Biochemist: The target is a bacterial WbqC family protein: MKLAIMQPYLFPYLGYFQLMHAVDSFVVYDDVNFIKGGWINRNNILCNGNRQLITLPLLAASPNKLINQIEISSQHKILQSIQQNYRKAPHFESIYPLLESILRYESRNLADFLDFQLRSICAQLDLRPKWHTSSALGKNCELRGQDKVLAICEQLGATEYINLPGGKVLYGPQAFASHGLKLSFIEPRAVSYQQFGNGFLPNLSIIDVMMFNDKEQCAKLLQEYDLG

The starting nanobody, numbered sequentially along its chain, is: QVQLQESGGGLVQAGGSLRLSCAASGNINDDTPMGWYRQAPGKEREFVAGIRNSNTRYADSVKGRFTISRDNAKNTVYLQMNSLKPEDTAVYYCAAADTLTRRLYWGQGTQVTVSS

Structure prediction before any mutation:
């Protein structure tokens, strides 16, 4: 059984969903500390050939709080920004209602909202991992870092742990092998697709990917990675 | 792209200490995984230490002697190297995961030489 464990991110980039394509089970890492300036509540969308940062506003967010202890502010302009920037995109009419339903989801809890968002986008992308929530897995809440990941893998009966390339500085193959685990990393391939103009701005939110690519095109993009 | 500048290398006698610094800029945030690798002459580059937030990892050969730390306000990661041995002689490279391309990038490296 192949497993990934990731902090929930706001409308993540393609590589995040390529990770979910590569695994059988996915753990939403809701019981680790919040980090300001990360991707948990922020991402980039396309604006006139440039990156525009969208931010989900939070109430009293702090690096001393777990992600599942943070509340969402009731006011944001994300839907307005998506509408303004993408109204002429080829798949706006099919994708905007999905994004509206996600952003109108009535939860004040950041982790619950992001979990709903990830599941909703995965359904649109025909990704069906077995879902878990880290905080619901019992006694692992006292562990940190690599030890926490190893404990979750053991509890769920994983045989392979897969992460994104940044994980190479965090996770060692010998520690995983001593627990009967293969450690692998996604290597996303460079991709391009038609946006509004003659150029291409890479590494945006999954919103951009879905606005310019139908389900079949998205399925091809989800496969554009190597394991190593 | 993320840009990385190492400093703090030099010549030191065995048993001594050095502190390496790596200033990061560009496509980086507080959640960026960062680390140190090293390459001795004729050998492959090897992992030394890594950090993301407060979570750290060390190669077995440096545990208890080296400490990695990070100052998010300065976007700088440090490697405190104590009880240095001649075997620690290498070029030390900083690494970081670029937030846009999602790839690991490397600095130019800084030479550490430990004399017996």
């Amino acid at each position: 059984m192949k497993l990934a464990i990731m902090q929930p991110y706001l409308f993540p980039y393609l590589g995040y969903f390529q990770l979910m394509h590569a695994v059988d089970s996915f753990v939403v890492y809701d019981d680790v500390n919040f980090i300001k300036g990360g991707w948990i509540n922020r991402n980039n969308i396309l604006c006139n050939g440039n990156r525009q940062l969208i931010t989900l506003p939070l109430l009293a967010a702090s690096p001393n709080k777990l992600i599942n202890q943070i509340e969402i502010s009731s006011q944001h302009k994300i839907l307005q920004s998506i509408q303004q920037n993408y109204r002429k995109a080829p798949h706006f009419e099919s994708i905007y209602p999905l994004l509206e339903s996600i952003l109108r989801y009535e939860s004040r809890n950041l982790a619950d909202f992001l979990d709903f968002q990830l599941r909703s986008i995965c359904a649109q992308l025909d990704l069906r991992p077995k879902w878990h929530t880290s905080s619901a897995l019992g006694k692992n809440c006292e562990l940190r870092g690599q030890d926490k990941v190893l404990a979750i893998c053991e509890q769920l009966g994983a045989t392979e742990y897969i992460n994104l390339p940044g994980g190479k500085v965090l996770y060692g193959p010998q520690a995983f092998a001593s627990h009967g685990l293969k450690l692998s990393f996604i290597e996303p391939r460079a991709v391009s697709y038609q946006q509004f103009g003659n150029g291409f701005l890479p590494n945006l939110s999954i919103i951009d990917v879905m606005m310019f690519n139908d389900k079949e095109q998205c399925a091809k993009l989800l496969q554009e990675y190597d394991l190593g | 792209q993320v840009q990385l500048q190492e400093s703090g290398g030099g010549l030191v006698q065995a048993g001594g200490s050095l502190r390496l610094s790596c200033a990061a800029s560009g496509n980086i945030n507080d959640d960026t995984p960062m680390g140190w690798y090293r390459q001795a002459p004729g050998k492959e580059r090897e992992f030394v230490a890594g950090i993301r937030n407060s979570n750290t990892r060390y190669a077995d050969s440096v545990k208890g002697r080296f400490t990695i730390s990070r100052d998010n306000a300065k976007n700088t990661v440090y490697l405190q190297m104590n009880s240095l041995k001649p075997e620690d002689t290498a070029v030390y490279y900083c690494a970081a995961a670029d937030t846009l391309t999602r790839r690991l990038y490397w600095g130019q490296g800084t030479q550490v030489t430990v004399s017996s």

Structural biologist: All structures and effects here come from a prediction model, and real binding may differ.

Biochemist: What happens with Gly35 to Ser? This CDR1 glycine only grazes the target's Val169.

Structural biologist: The calculation disfavors it. Serine still just brushes Val169, while the binder's Pro33 loses contact with target Leu170. Even a small side chain may disturb the fit here.

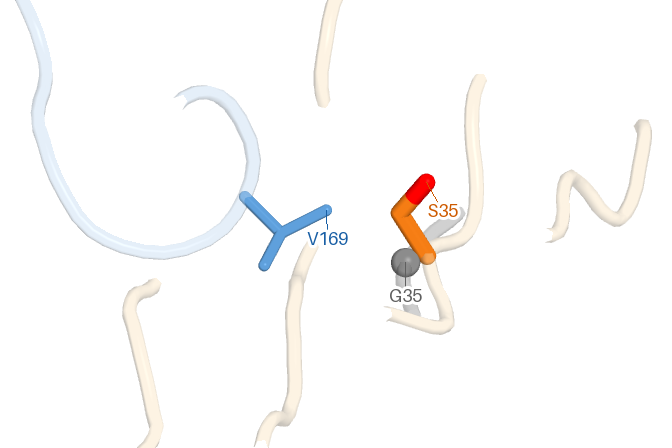
Gly35 to Ser beside Val169, with the old residue gray, the new one orange and the target blue. In every panel, a dashed line is a polar contact in that particular model; the text goes by what most predictions agree on, which may be fewer bonds.

Biochemist: And Gly50 to Met, in CDR2, where glycine also lies at the edge of target Val169?

Structural biologist: That is predicted to weaken binding greatly. The model finds no reliable placement for the nanobody, perhaps because methionine fills space that the target needs.

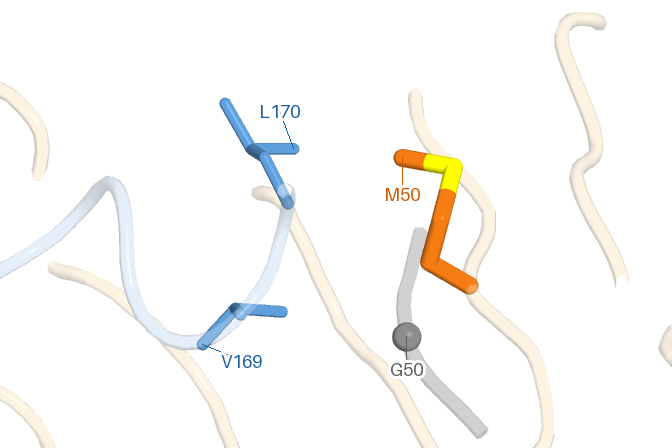
Gly50 to Met near target Val169 and Leu170.

Biochemist: Next, Gly50 to Arg comes with Asp31 to Glu. In CDR1, Asp31 hydrogen-bonds to target Tyr9 and rests against Ile35.

Structural biologist: The pair is strongly disfavored by the calculation, and the binding arrangement becomes uncertain. Bulk at position 50 could explain it again, but the glutamate's share cannot be separated.

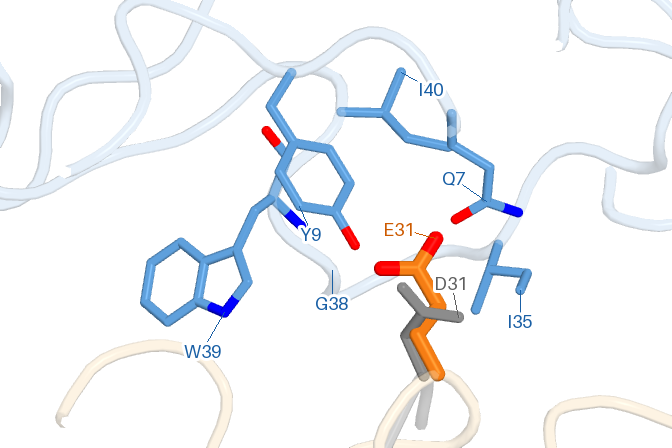
Asp31 to Glu, laid onto the earlier pose, near target Tyr9, Ile35 and Trp39.

Biochemist: In CDR3, Thr101 makes faint contact with target Asn203. What about Thr101 to Ala?

Structural biologist: Predicted binding is essentially unchanged, so the template stays. Ala101 forms a backbone-to-backbone hydrogen bond with target Gly166, while the binder's Arg57 loses its bond to Tyr171. The threonine side chain seems dispensable here.

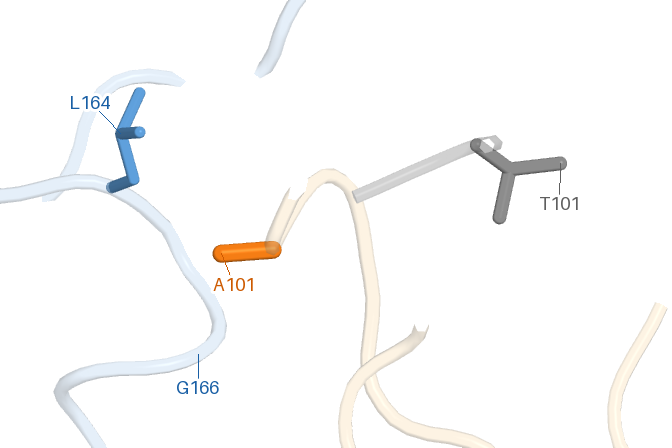
Thr101 to Ala near target Leu164 and Gly166, with the old binder laid onto the new pose.

Biochemist: Arg52 in CDR2 hydrogen-bonds to target Gln7 and Tyr9 and lies against Leu170. How does Arg52 to Lys fare?

Structural biologist: The calculation has no preference, and arginine remains. Lysine keeps the Gln7 bond and the Leu170 contact but drops Tyr9, suggesting that this bond contributes little.

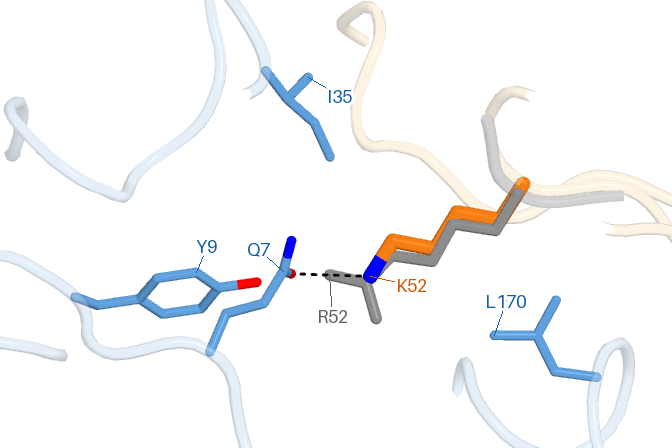
Arg52 to Lys among target Gln7, Tyr9 and Leu170.

Biochemist: Then Leu100 to Ile, in CDR3? Leucine touches target Arg51, and its backbone bonds to Asn203.

Structural biologist: It is neither favored nor disfavored, and is not kept. Isoleucine settles against target Tyr13, Trp39 and Asn203, apparently trading one set of contacts for a comparable one.

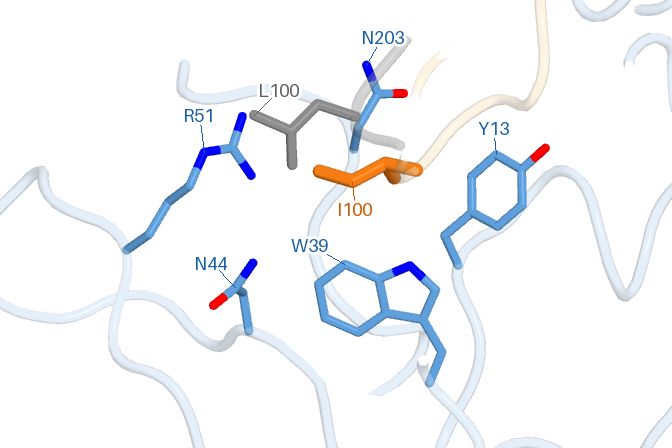
Leu100 to Ile, with target Tyr13, Trp39, Arg51 and Asn203.

Biochemist: Back at the binder's Gly35, just within reach of target Val169, what does Gly35 to Ile do?

Structural biologist: Binding is predicted to weaken sharply, and no dependable complex emerges. Serine cost something and the larger, branched isoleucine costs more, which points to a lack of room.

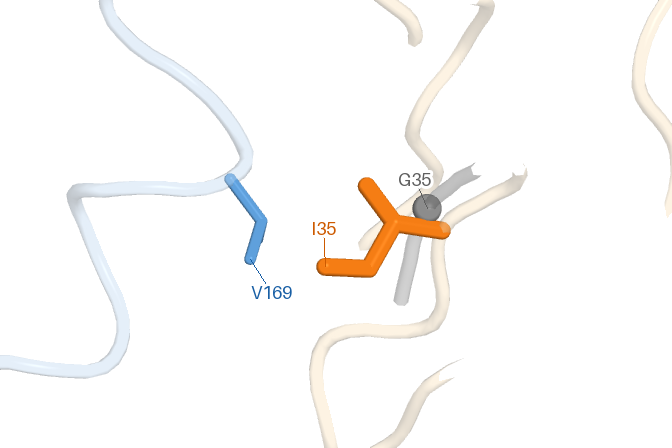
Gly35 to Ile next to target Val169.

Biochemist: And Gly50 to Trp, at the other binder glycine skimming target Val169?

Structural biologist: The calculation heavily disfavors it and cannot position the nanobody with confidence. As with methionine and arginine, a large side chain probably obstructs the target's approach.

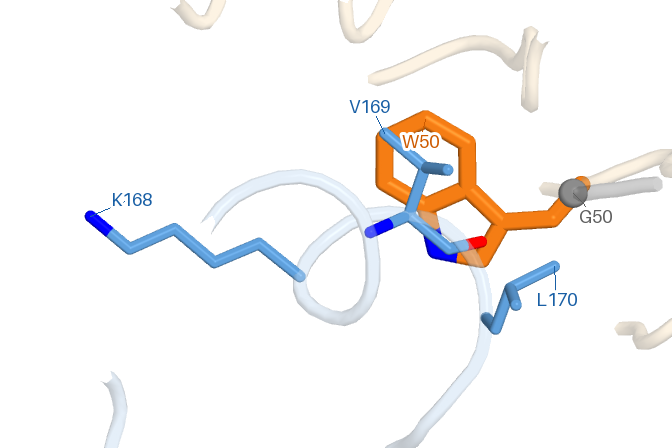
Gly50 to Trp beside target Lys168, Val169 and Leu170.

Biochemist: Leu104 in CDR3 leans on target Lys168. What follows from Leu104 to Ser?

Structural biologist: This step is predicted to weaken binding. Serine makes no lasting contact, the nanobody shifts, and its Arg57 loses bonds to the backbone of target Lys168 and Tyr171. Leucine may steady the interface by covering the lysine's hydrocarbon stem.

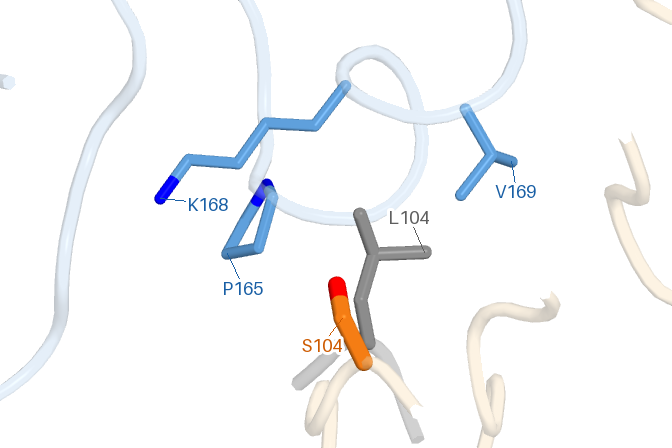
Leu104 to Ser near target Pro165, Lys168 and Val169.

Biochemist: What about Thr99 to Ser, where the CDR3 threonine sits against target Trp39?

Structural biologist: The calculation favors it, and it becomes the template. Ser99 hydrogen-bonds to Trp39 through both side chain and backbone, and the binder's Arg102 gains a bond to target Tyr9. Removing the methyl group probably lets the loop adopt a better bonding geometry.

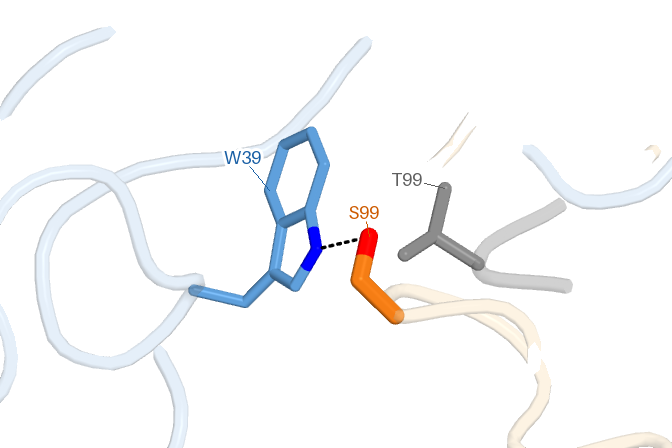
Thr99 to Ser beside target Trp39.

Biochemist: Now Arg52 to His with Arg57 to Thr, both in CDR2. Arg52 bonds to target Gln7 and touches Leu170. Arg57 lies along Leu170 and Tyr171, bonding to their backbone and that of Lys168.

Structural biologist: Predicted binding hardly moves, so both arginines stay. His52 retains only the Leu170 contact. Thr57 still touches Leu170 and bonds to its backbone, and also meets target Gln146. New contacts elsewhere, such as the binder's Tyr37 against Lys168, may offset the losses.

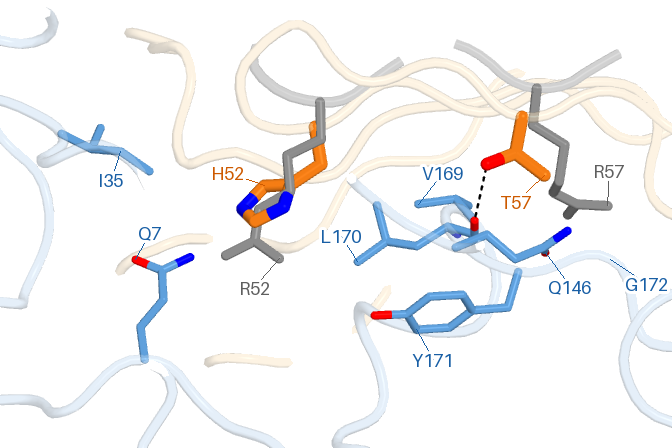
Arg52 to His and Arg57 to Thr, with target Gln7, Gln146, Leu170 and Tyr171.

Biochemist: How about Leu100 to Phe with Thr101 to Arg? In this template, Leu100 touches target Trp39, while Thr101 contacts Tyr13 and Asn203 and bonds to Tyr13 through its backbone.

Structural biologist: Together they are disfavored by the calculation. Phe100 reaches target Tyr13, Trp39 and Asn43, but Arg101 takes over the backbone bond to Gly166 from the binder's Arg102, which also loses Tyr9 and Leu164. That rearrangement may be the cost, though neither substitution can be blamed individually.

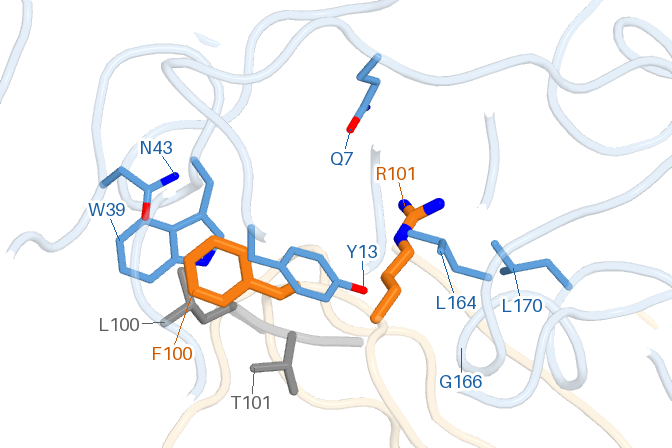
Leu100 to Phe and Thr101 to Arg near target Tyr13, Trp39 and Gly166, with the old binder laid onto the new pose.

Biochemist: The binder's Asp31 now just rests on target Ile35. What does Asp31 to Met give?

Structural biologist: A large predicted weakening of binding. Methionine keeps Ile35 and adds target Gly37 and Gly38, but the binder's Phe47 leaves Val169, and its Arg57 loses bonds to the Lys168 and Leu170 backbone. The local gain may come at the expense of the fit farther away.

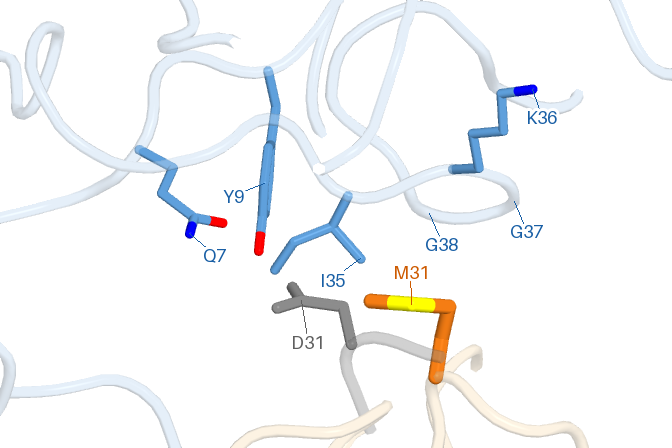
Asp31 to Met by target Ile35, Gly37 and Gly38.

Biochemist: Arg102 in CDR3 bonds to target Tyr9, touches Leu164 and pairs backbones with Gly166. And Arg102 to Met?

Structural biologist: That is predicted to strengthen binding, and it joins Ser99 in the template. Methionine gives up Tyr9, keeps the backbone bond and nestles against both Leu164 and Gly166. A flexible, uncharged chain likely suits this nonpolar patch, with no charge to strip of water.

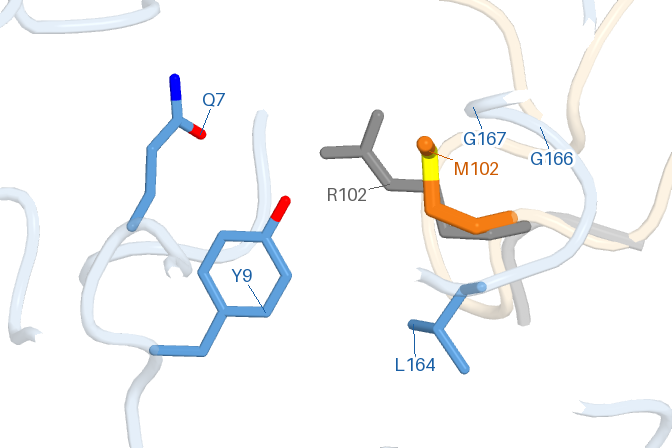
Arg102 to Met near target Tyr9, Leu164 and Gly166.

Biochemist: What of Asp31 to Tyr, with the aspartate still against target Ile35?

Structural biologist: The calculation is indifferent, so aspartate remains. Tyrosine simply keeps the Ile35 contact. Neither bulk nor loss of charge alone, then, seems to explain methionine's result.

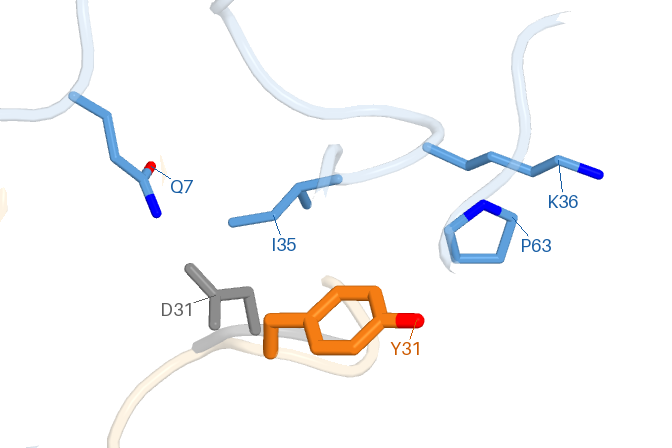
Asp31 to Tyr next to target Ile35 and Lys36.

Biochemist: And Thr32 to Ser with Leu100 to Tyr? Thr32 in CDR1 has no persistent target contact, and Leu100 touches target Trp39 and Asn203.

Structural biologist: This step is favored by the calculation, and both substitutions are kept. Ser32 still stays clear of the target. Tyr100 fits against target Tyr13, Trp39, Asn43 and Asn203, and hydrogen-bonds to Asn43 and the backbone of Leu204 and Ser205. A ring with a hydroxyl offers both packing and polar bonds, making it the likelier contributor, although it is never tested alone.

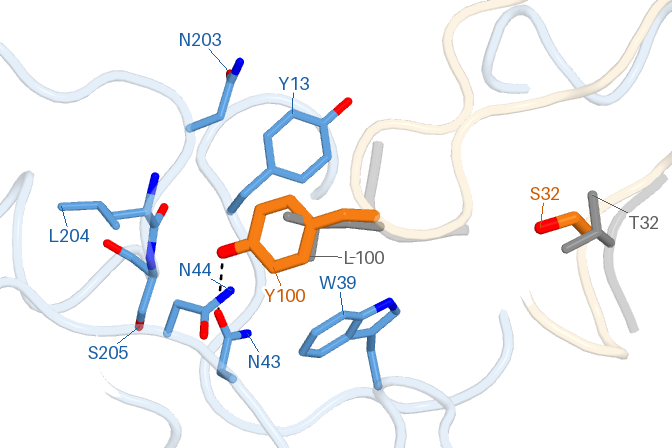
Leu100 to Tyr and Thr32 to Ser, with target Tyr13, Trp39, Asn43, Leu204 and Ser205.

Biochemist: Which design comes out best overall?

Structural biologist: The one carrying Ser32, Ser99, Tyr100 and Met102. It has a confidently modelled interface and is predicted to bind much more strongly than the start: QVQLQESGGGLVQAGGSLRLSCAASGNINDDSPMGWYRQAPGKEREFVAGIRNSNTRYADSVKGRFTISRDNAKNTVYLQMNSLKPEDTAVYYCAAADSYTMRLYWGQGTQVTVSS

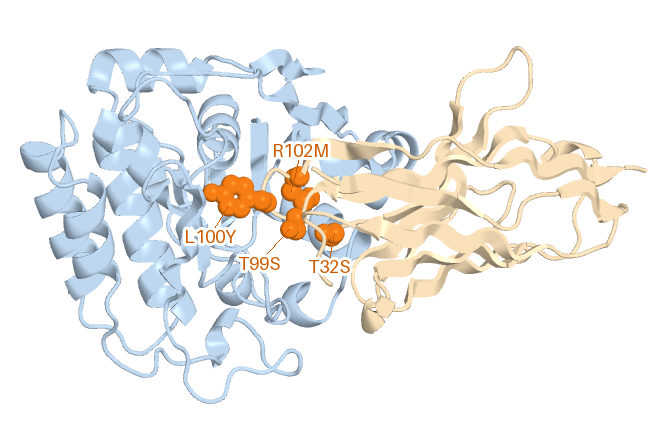
The final complex, with the target pale blue, the binder pale orange and the changed side chains as orange spheres.

Biochemist: So what does this target want from a binder?

Structural biologist: In CDR3, the predictions favor a small hydroxyl residue at 99 bonding to target Trp39, and an uncharged, flexible chain at 102 against Leu164 and Gly166. They also favor tyrosine at 100, at least alongside Ser32, reaching from target Tyr13 and Trp39 to Asn43, Leu204 and Ser205.

The target's stretch from Lys168 to Tyr171 is the other anchor. The binder's Pro33, Phe47 and Leu104 give it nonpolar cover, while Tyr37 and Arg57 bond to its backbone, although the arginines at 52 and 57 appear replaceable. The predictions favor keeping glycine at binder positions 35 and 50, and avoiding methionine at 31, serine at 104 and the pairing of Phe100 with Arg101.